# Pairing a minibinder with a strand of a bacterial acyl dehydratase

An exposed β-strand is a demanding site for a binder. Its backbone groups accept a partner only at the right spacing and angle, while small side chains offer little to grip. On this bacterial acyl dehydratase, such a strand lies among hydrophobic patches and charged residues, all of which a 63-residue minibinder had to accommodate.

Target sequence: MTGTPPLETPPLSERYFDDYVPGLAAVSAPVEVTEAAIVAFATAFDPHAMHVDPEAAREGEFGGLIASGWHTTALMMRLLVDTFLNPAASIASPGVDELRWHRPVRPGDVLRGRFSVLSATPSRSKPDRGLVRIGIELVNQDEELVMSQTMLVLQRRRPAVGGG

Starting binder: MRRFRDIIRLRDEGVLMAIIIEYVDDEVVSVTAESSDGSRLEVYSKVNDNGSVLARPKPVERR

The two are predicted to dock like this:
């Protein structure tokens, strides 16, 4: 009977602004980062040698291939929408604060996303939505922080009965 | 036995707290919460089929 819904936190696909309360947190399933994924992303979006060319990267500052920071951020976004943030209720993001890439991500690393609601503020001008500030961290298999940011997302309120 | 720990540090209306998830061999064995002074808080949690975890410290009595 711990199904006591004291948090009233519905399944991901049924979450709306009203469900994102300060203190709510989640950790994603792990994801392995492969060399092939690193090269594929960087070839399309960030073709610096350290991200696309294992041989050149081995001779560079990092001693081997590393993922683009933007790849790491895109991975985080996928974990976020798979784990914590209902994309069907998202209206828009006005931005992120303090995005930081703390450590390189290498082939074979296993990442987890840690998500938490920092604040939730109803919109004053549009009553059907509110702004959620989400604290985000990615960590690797050695419990080391890889990436952090705060994401701001406008989430739709739960519709009133009859679509309101 | 391989141990791993996820710690989510939170600030909720000025109160610092942490949620701590412990794993043994990639399975969740514990979800706990504590305030910044180390005192234990009750926590509501759910471990999903894919291994992800949802958690929230139990709201403090307020009325």
């Amino acid at each position: 009977m711990t199904g006591t819904p004291p948090l009233e936190t519905p399944p991901l696909s049924e979450r709306y602004f009203d469900d994102y309360v300060p203190g709510l947190a989640a950790v994603s399933a792990p994801v392995e980062v492969t060399e092939a994924a690193i090269v594929a992303f960087a070839t399309a979006f960030d073709p610096h040698a350290m991200h696309v060319d294992p041989e050149a990267a081995r001779e560079g500052e990092f001693g081997g291939l590393i993922a683009s920071g933007w790849h790491t951020t895109a991975l985080m976004m996928r974990l976020l929408v798979d784990t914590f943030l209902n994309p069907a209720a998202s209206i828009a993001s006005p931005g992120v604060d303090e995005l930081r890439w703390h450590r390189p991500v290498r082939p074979g690393d296993v990442l987890r996303g840690r998500f938490s609601v920092l604040s939730a503020t109803p919109s004053r001008s549009k009553p059907d939505r509110g702004l959620v500030r989400i604290g985000i961290e990615l960590v690797n298999q050695d419990e080391e922080l890889v990436m952090s940011q705060t994401m701001l997302v406008l989430q739709r309120r739960r519709p009133a009965v009859g679509g309101g | 036995m391989r141990r791993f720990r996820d710690i989510i540090r939170l600030r909720d209306e000025g109160v610092l707290m942490a949620i701590i998830i412990e794993y043994v061999d990639d399975e969740v064995v514990s979800v706990t919460a504590e305030s910044s002074d180390g005192s234990r808080l009750e926590v509501y949690s759910k471990v999903n089929d894919n291994g992800s975890v949802l958690a929230r410290p139990k709201p403090v009595e307020r009325r």

At the start, binder Val53 and Ala55 in the fifth strand formed backbone hydrogen bonds with target Val27 and Ala25. The binder's first strand lay across target Val27 and Arg114, with its Asp6 forming a salt bridge to that arginine.

All structures and binding effects here are computational predictions, with no experimental measurement behind them. Each variant was made from, and compared with, the best design so far, called the incumbent.

## 1. N50Y

Binder Asn50, a loop residue that only grazed target Ala29, became tyrosine. The variant ranked far worse, and no reliable bound arrangement emerged. The loop may lack room for an aromatic ring or depend on asparagine's ease in forming turns.

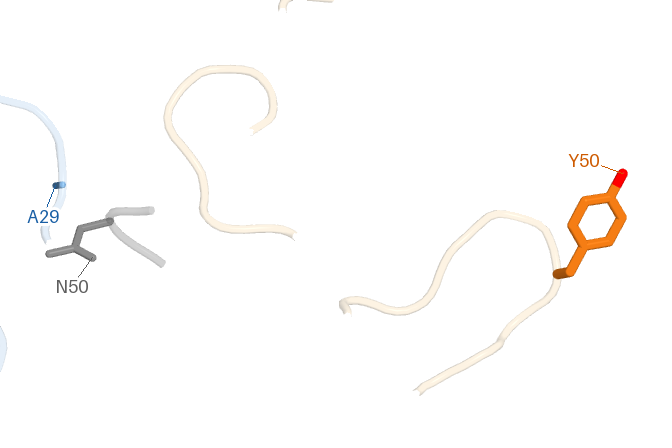
N50Y laid onto the earlier design's pose near target Ala29, with the old side chain gray, the new one orange and target residues blue. Only one of the repeated predictions is pictured each time, with dashes for its possible hydrogen bonds; the description keeps to bonds found in a majority of the models.

## 2. R5F

Arg5, in the binder's first strand, hydrogen-bonded through its backbone to target Glu143. With phenylalanine there, the ranking was essentially unchanged. The bond survived, as might be expected of a contact that does not use the side chain.

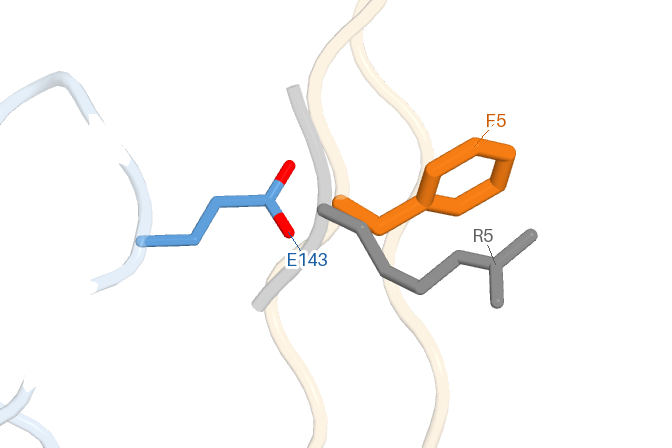
R5F beside target Glu143.

## 3. L10V

Further along that strand, binder Leu10 rested against target Gly23. Shortening it to valine was predicted to improve binding, and this variant became the incumbent. Val10 kept the contact, while binder Arg56 gained a hydrogen bond to the backbone of target Pro22. A compact, β-branched residue may suit the strand and let its neighbours settle closer to the target.

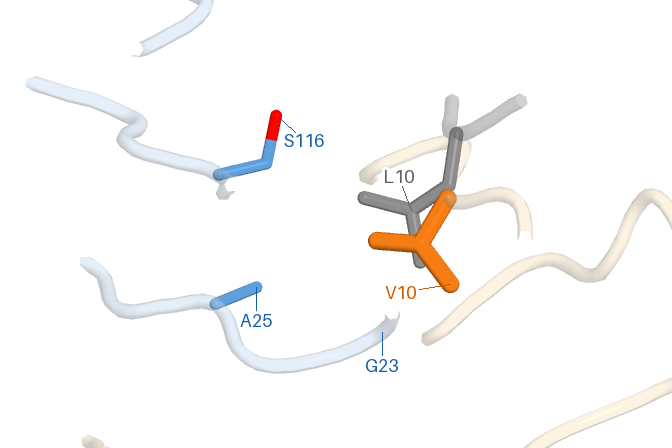
L10V with target Gly23, Ala25 and Ser116.

## 4. P57V

Binder Pro57, in the fifth strand, made only marginal contact with target Gly23. Its replacement by valine ranked higher, so P57V was carried forward alongside L10V.

Val57 formed a backbone-to-backbone hydrogen bond with target Gly23. Proline has no amide hydrogen to donate and fits poorly within a sheet, so removing it probably allowed the strand pairing to extend.

Other contacts shifted too. The backbone bond to target Arg114 passed from binder Ile7 to Arg5. Binder Glu42 met target Leu7, binder Tyr44 left target Pro6 and gained Glu8, and binder Tyr23 lost touch with target Arg112.

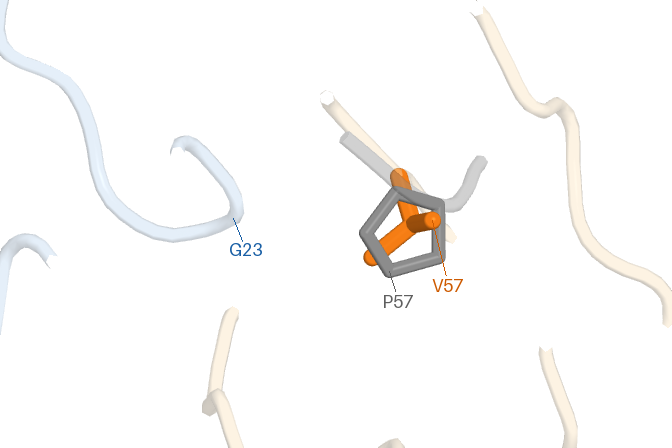
P57V beside target Gly23.

## 5. D12P

This mutation put proline in place of binder Asp12, a first-strand residue lying against target Pro22. It ranked about level with the incumbent and was not kept. Pro12 contacted target Gly23 instead, and binder Tyr44 reached target Thr9. The negative charge was apparently dispensable.

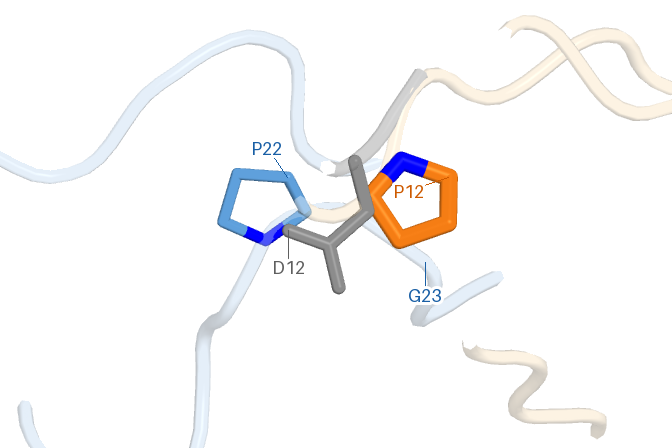
D12P with target Pro22 and Gly23.

## 6. R11S

Next door, binder Arg11 only brushed target Pro22 and Gly23. Exchanging it for serine made no appreciable difference to the ranking. Serine was just as peripheral, suggesting that the long, charged side chain had contributed little to the interface.

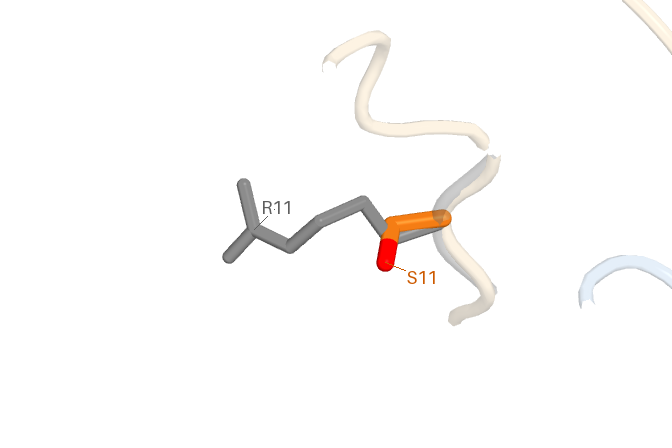
R11S, with no target residue near enough to be drawn.

## 7. Y44N

Tyr44, in the binder's fourth strand, lay against target Leu7 and Glu8. The asparagine variant ranked much the same. Asn44 lost Glu8 but still touched target Leu7 and hydrogen-bonded to its backbone, so a polar contact may have offset the loss of aromatic surface.

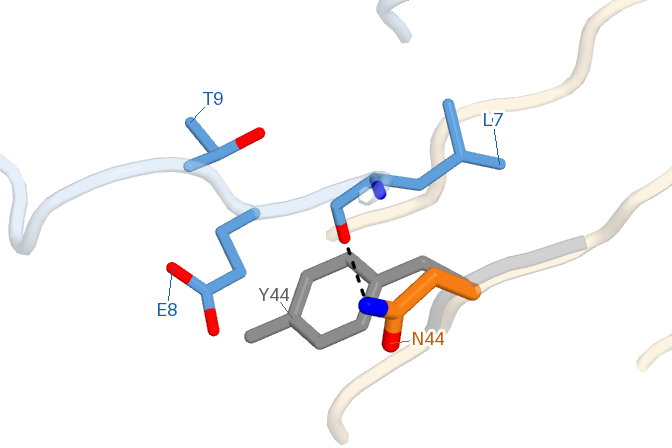
Y44N with target Leu7, Glu8 and Thr9.

## 8. S36D

Binder Ser36, in a loop with no persistent target contact, was changed to aspartate. The ranking held steady. Asp36 also stayed clear of the target, probably leaving the added charge facing solvent.

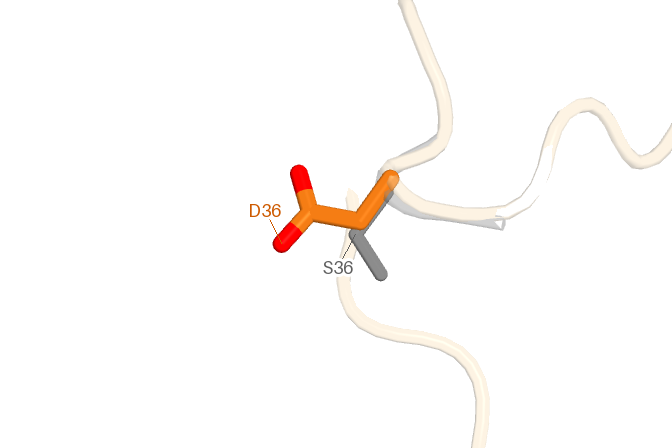
S36D, with no target residue within drawing range.

## 9. V43L

Leucine replaced binder Val43, a fourth-strand residue that just skimmed target Leu7. The result ranked neither better nor worse. Leu43 made no lasting target contact, and binder Leu54 lost its contact with target Leu24. The extra hydrophobic bulk seemed to find nothing useful to cover.

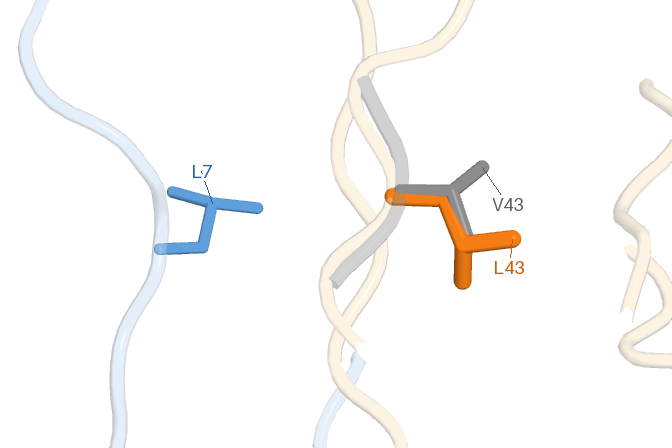
V43L near target Leu7.

## 10. I21L

Binder Ile21, in the second strand, packed against target Val27. Switching to its isomer leucine was predicted to impair binding. Leu21 still touched the valine, and binder Tyr23 regained target Arg112. However, binder Phe4 lost target Gln141, and binder Arg5 lost its backbone bond to target Arg114. Moving the side chain's branch point may have disturbed how the neighbouring first strand sat on the target.

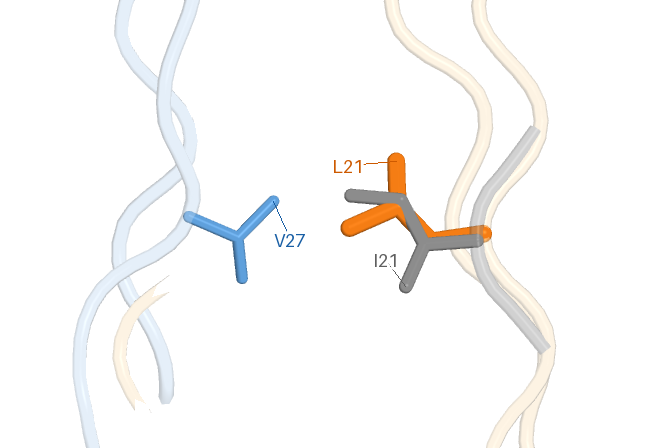
I21L against target Val27.

## 11. Y44T

Binder Tyr44, still resting on target Leu7 and Glu8, was this time changed to threonine. The variant ranked on a par with the incumbent. Thr44 retained only Leu7, binder Glu42 lost that same target residue, and binder Asn50 settled against target Ala29. Together with Y44N, this suggested that the ring was unnecessary.

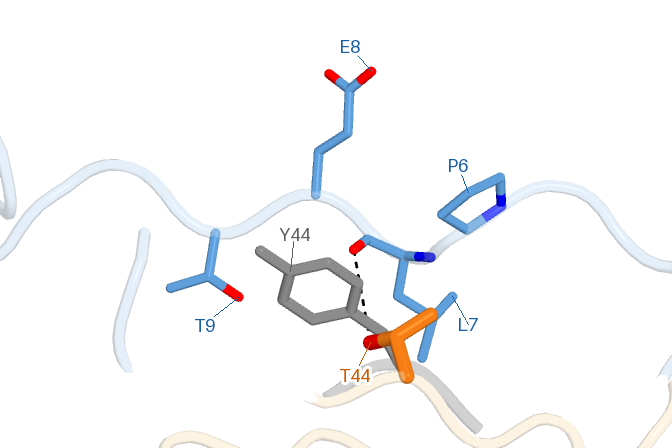
Y44T with target Pro6, Leu7, Glu8 and Thr9.

## 12. A55L

Ala55, in the binder's pairing strand, shared backbone hydrogen bonding with target Ala25. Enlarging it to leucine gave a lower-ranking design. Leu55 kept the pairing and added side-chain contact with that alanine, but binder Leu54 lost target Leu24, and the bond to target Arg114 moved from binder Arg5 back to Ile7. The long side chain may have gained its contact by displacing neighbours.

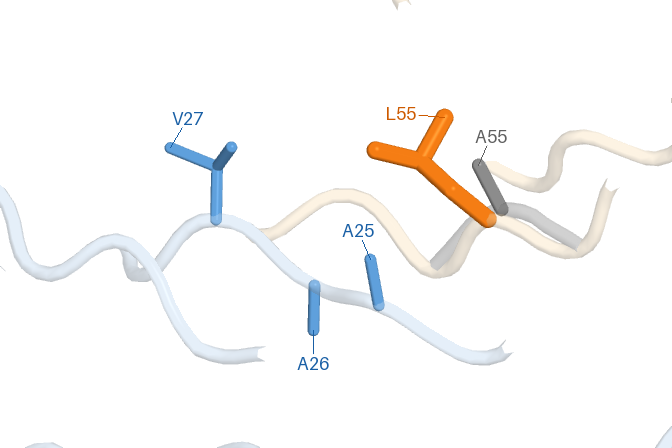
A55L with target Ala25, Ala26 and Val27.

## 13. A55V

The same binder alanine, paired with target Ala25, was next replaced by valine. Predicted binding was essentially unaffected. Val55 preserved the backbone pairing with no other contact changes, suggesting that the position had room for a short branched residue, though less for leucine's reach.

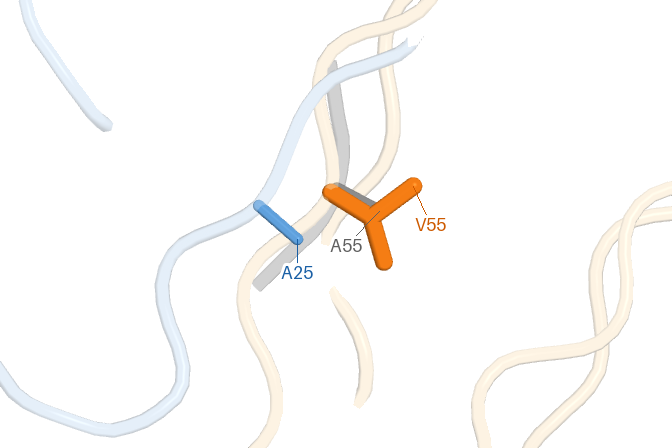
A55V beside target Ala25.

## 14. F4R

Binder Phe4, early in the first strand, lay on target Arg112, Gln141 and Glu143. With arginine in its place, the design ranked about the same.

Arg4 still touched target Arg112 and Glu143, but brought like charges together at Arg112. Binder Asp26 lost its salt bridge to that residue, and binder Arg5 lost its bond to target Arg114. New contacts from binder Asn50 to target Ala29 and from binder Val57 to target Gly23 may have compensated, although the contacts do not clearly explain the tolerance.

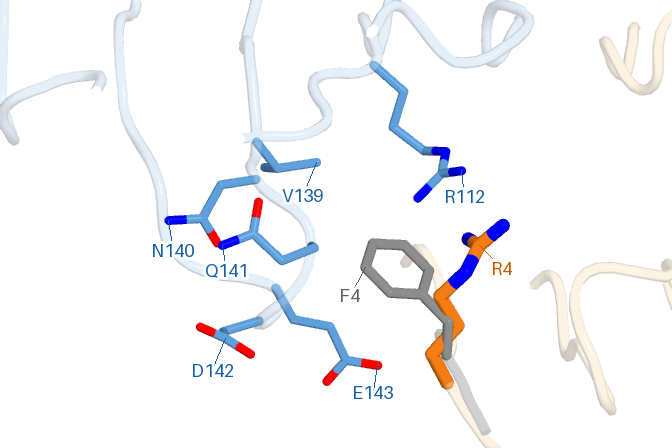
F4R with target Arg112, Val139, Asn140, Gln141, Asp142 and Glu143.

## 15. I7V

Binder Ile7, a first-strand residue now in only faint contact with target Arg114, was trimmed to valine. No clear change in rank followed. Val7 made a backbone hydrogen bond to that arginine, an interaction that had already shifted between variants and apparently gave no net advantage here.

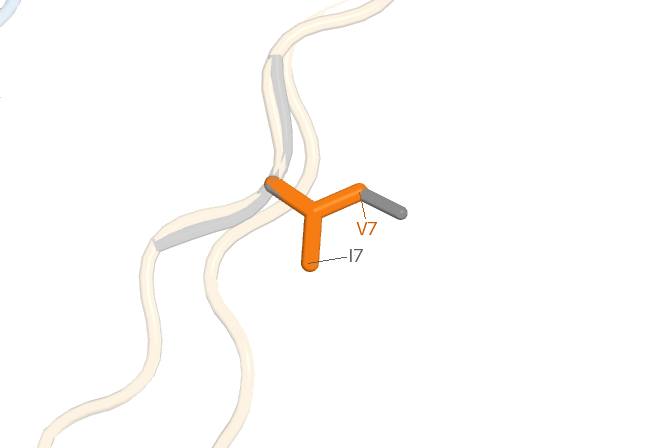
I7V, with no target residue close enough to appear.

## 16. N50W

Tryptophan was substituted for binder Asn50, the loop residue at the fringe of target Ala29. This variant ranked far lower and could not be placed on the target with confidence. As with tyrosine, either crowding or a disrupted turn could be responsible, and the contacts cannot distinguish the two.

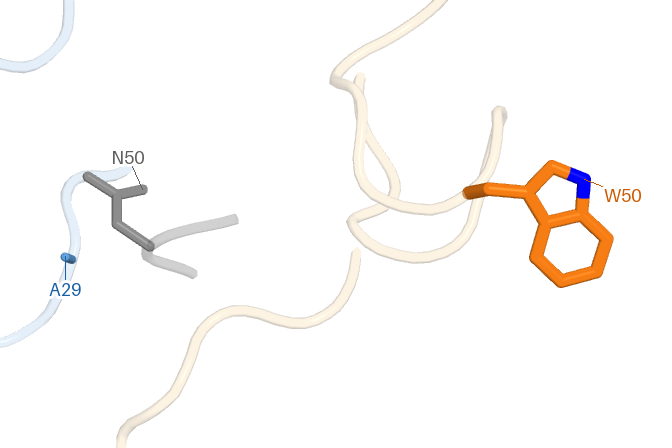
N50W laid onto the earlier design's pose near target Ala29.

## 17. D12L

Binder Asp12, lying against target Pro22, was changed to leucine. The mutation was predicted to impair binding. Leu12 kept that contact and binder Ile7 regained its bond to target Arg114, but binder Glu42 and Lys58 both lost target Leu7, and binder Tyr44 lost target Glu8. Since proline had been tolerated, leucine's shape or bulk seemed a likelier cause than the missing charge.

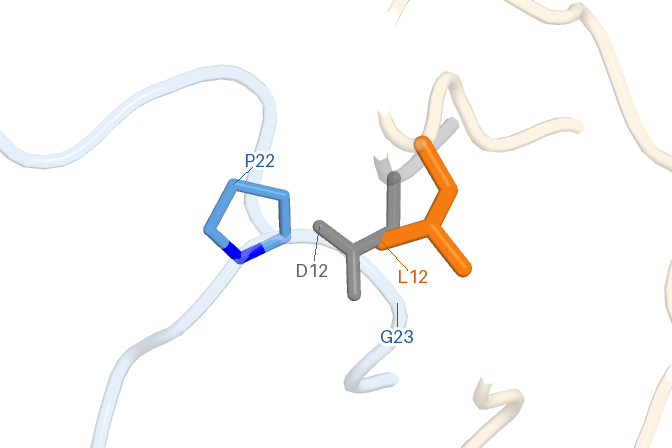
D12L with target Pro22 and Gly23.

## What this target wants from a binder

The best design combined L10V and P57V. It ranked far better than the start, and its interface was predicted with confidence.

Final binder: MRRFRDIIRVRDEGVLMAIIIEYVDDEVVSVTAESSDGSRLEVYSKVNDNGSVLARVKPVERR

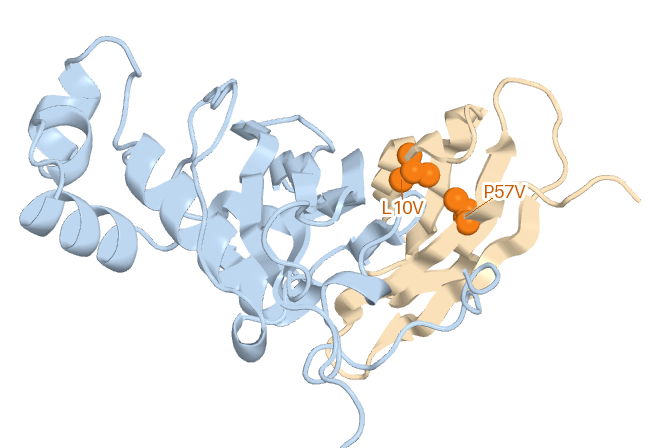
The final complex, with the target pale blue, the binder pale orange and the side chains that differ from the start as orange spheres.

The predictions favor continuous backbone pairing from binder positions 53, 55 and 57 to target Val27, Ala25 and Gly23. Position 57 suits a strand-forming residue such as valine rather than proline, and position 55 suits alanine or valine. Near target Gly23, binder position 10 does better with valine than leucine.

Around this pairing, the models place binder Ile8 and Ile21 on target Val27, with isoleucine preferred over leucine at 21. Binder Leu54 and Arg56 cover target Leu24, and binder Asp6 and Asp26 form salt bridges with target Arg114 and Arg112. Of these binder residues, only Ile21 was varied, so the other roles rest on structure alone.

Binder positions 4, 5, 7, 11, 36, 43 and 44 tolerated the substitutions tried, without gain. The predictions argue against leucine at binder positions 12, 21 and 55, and most strongly against large aromatics in place of Asn50, despite its slight contact with the target.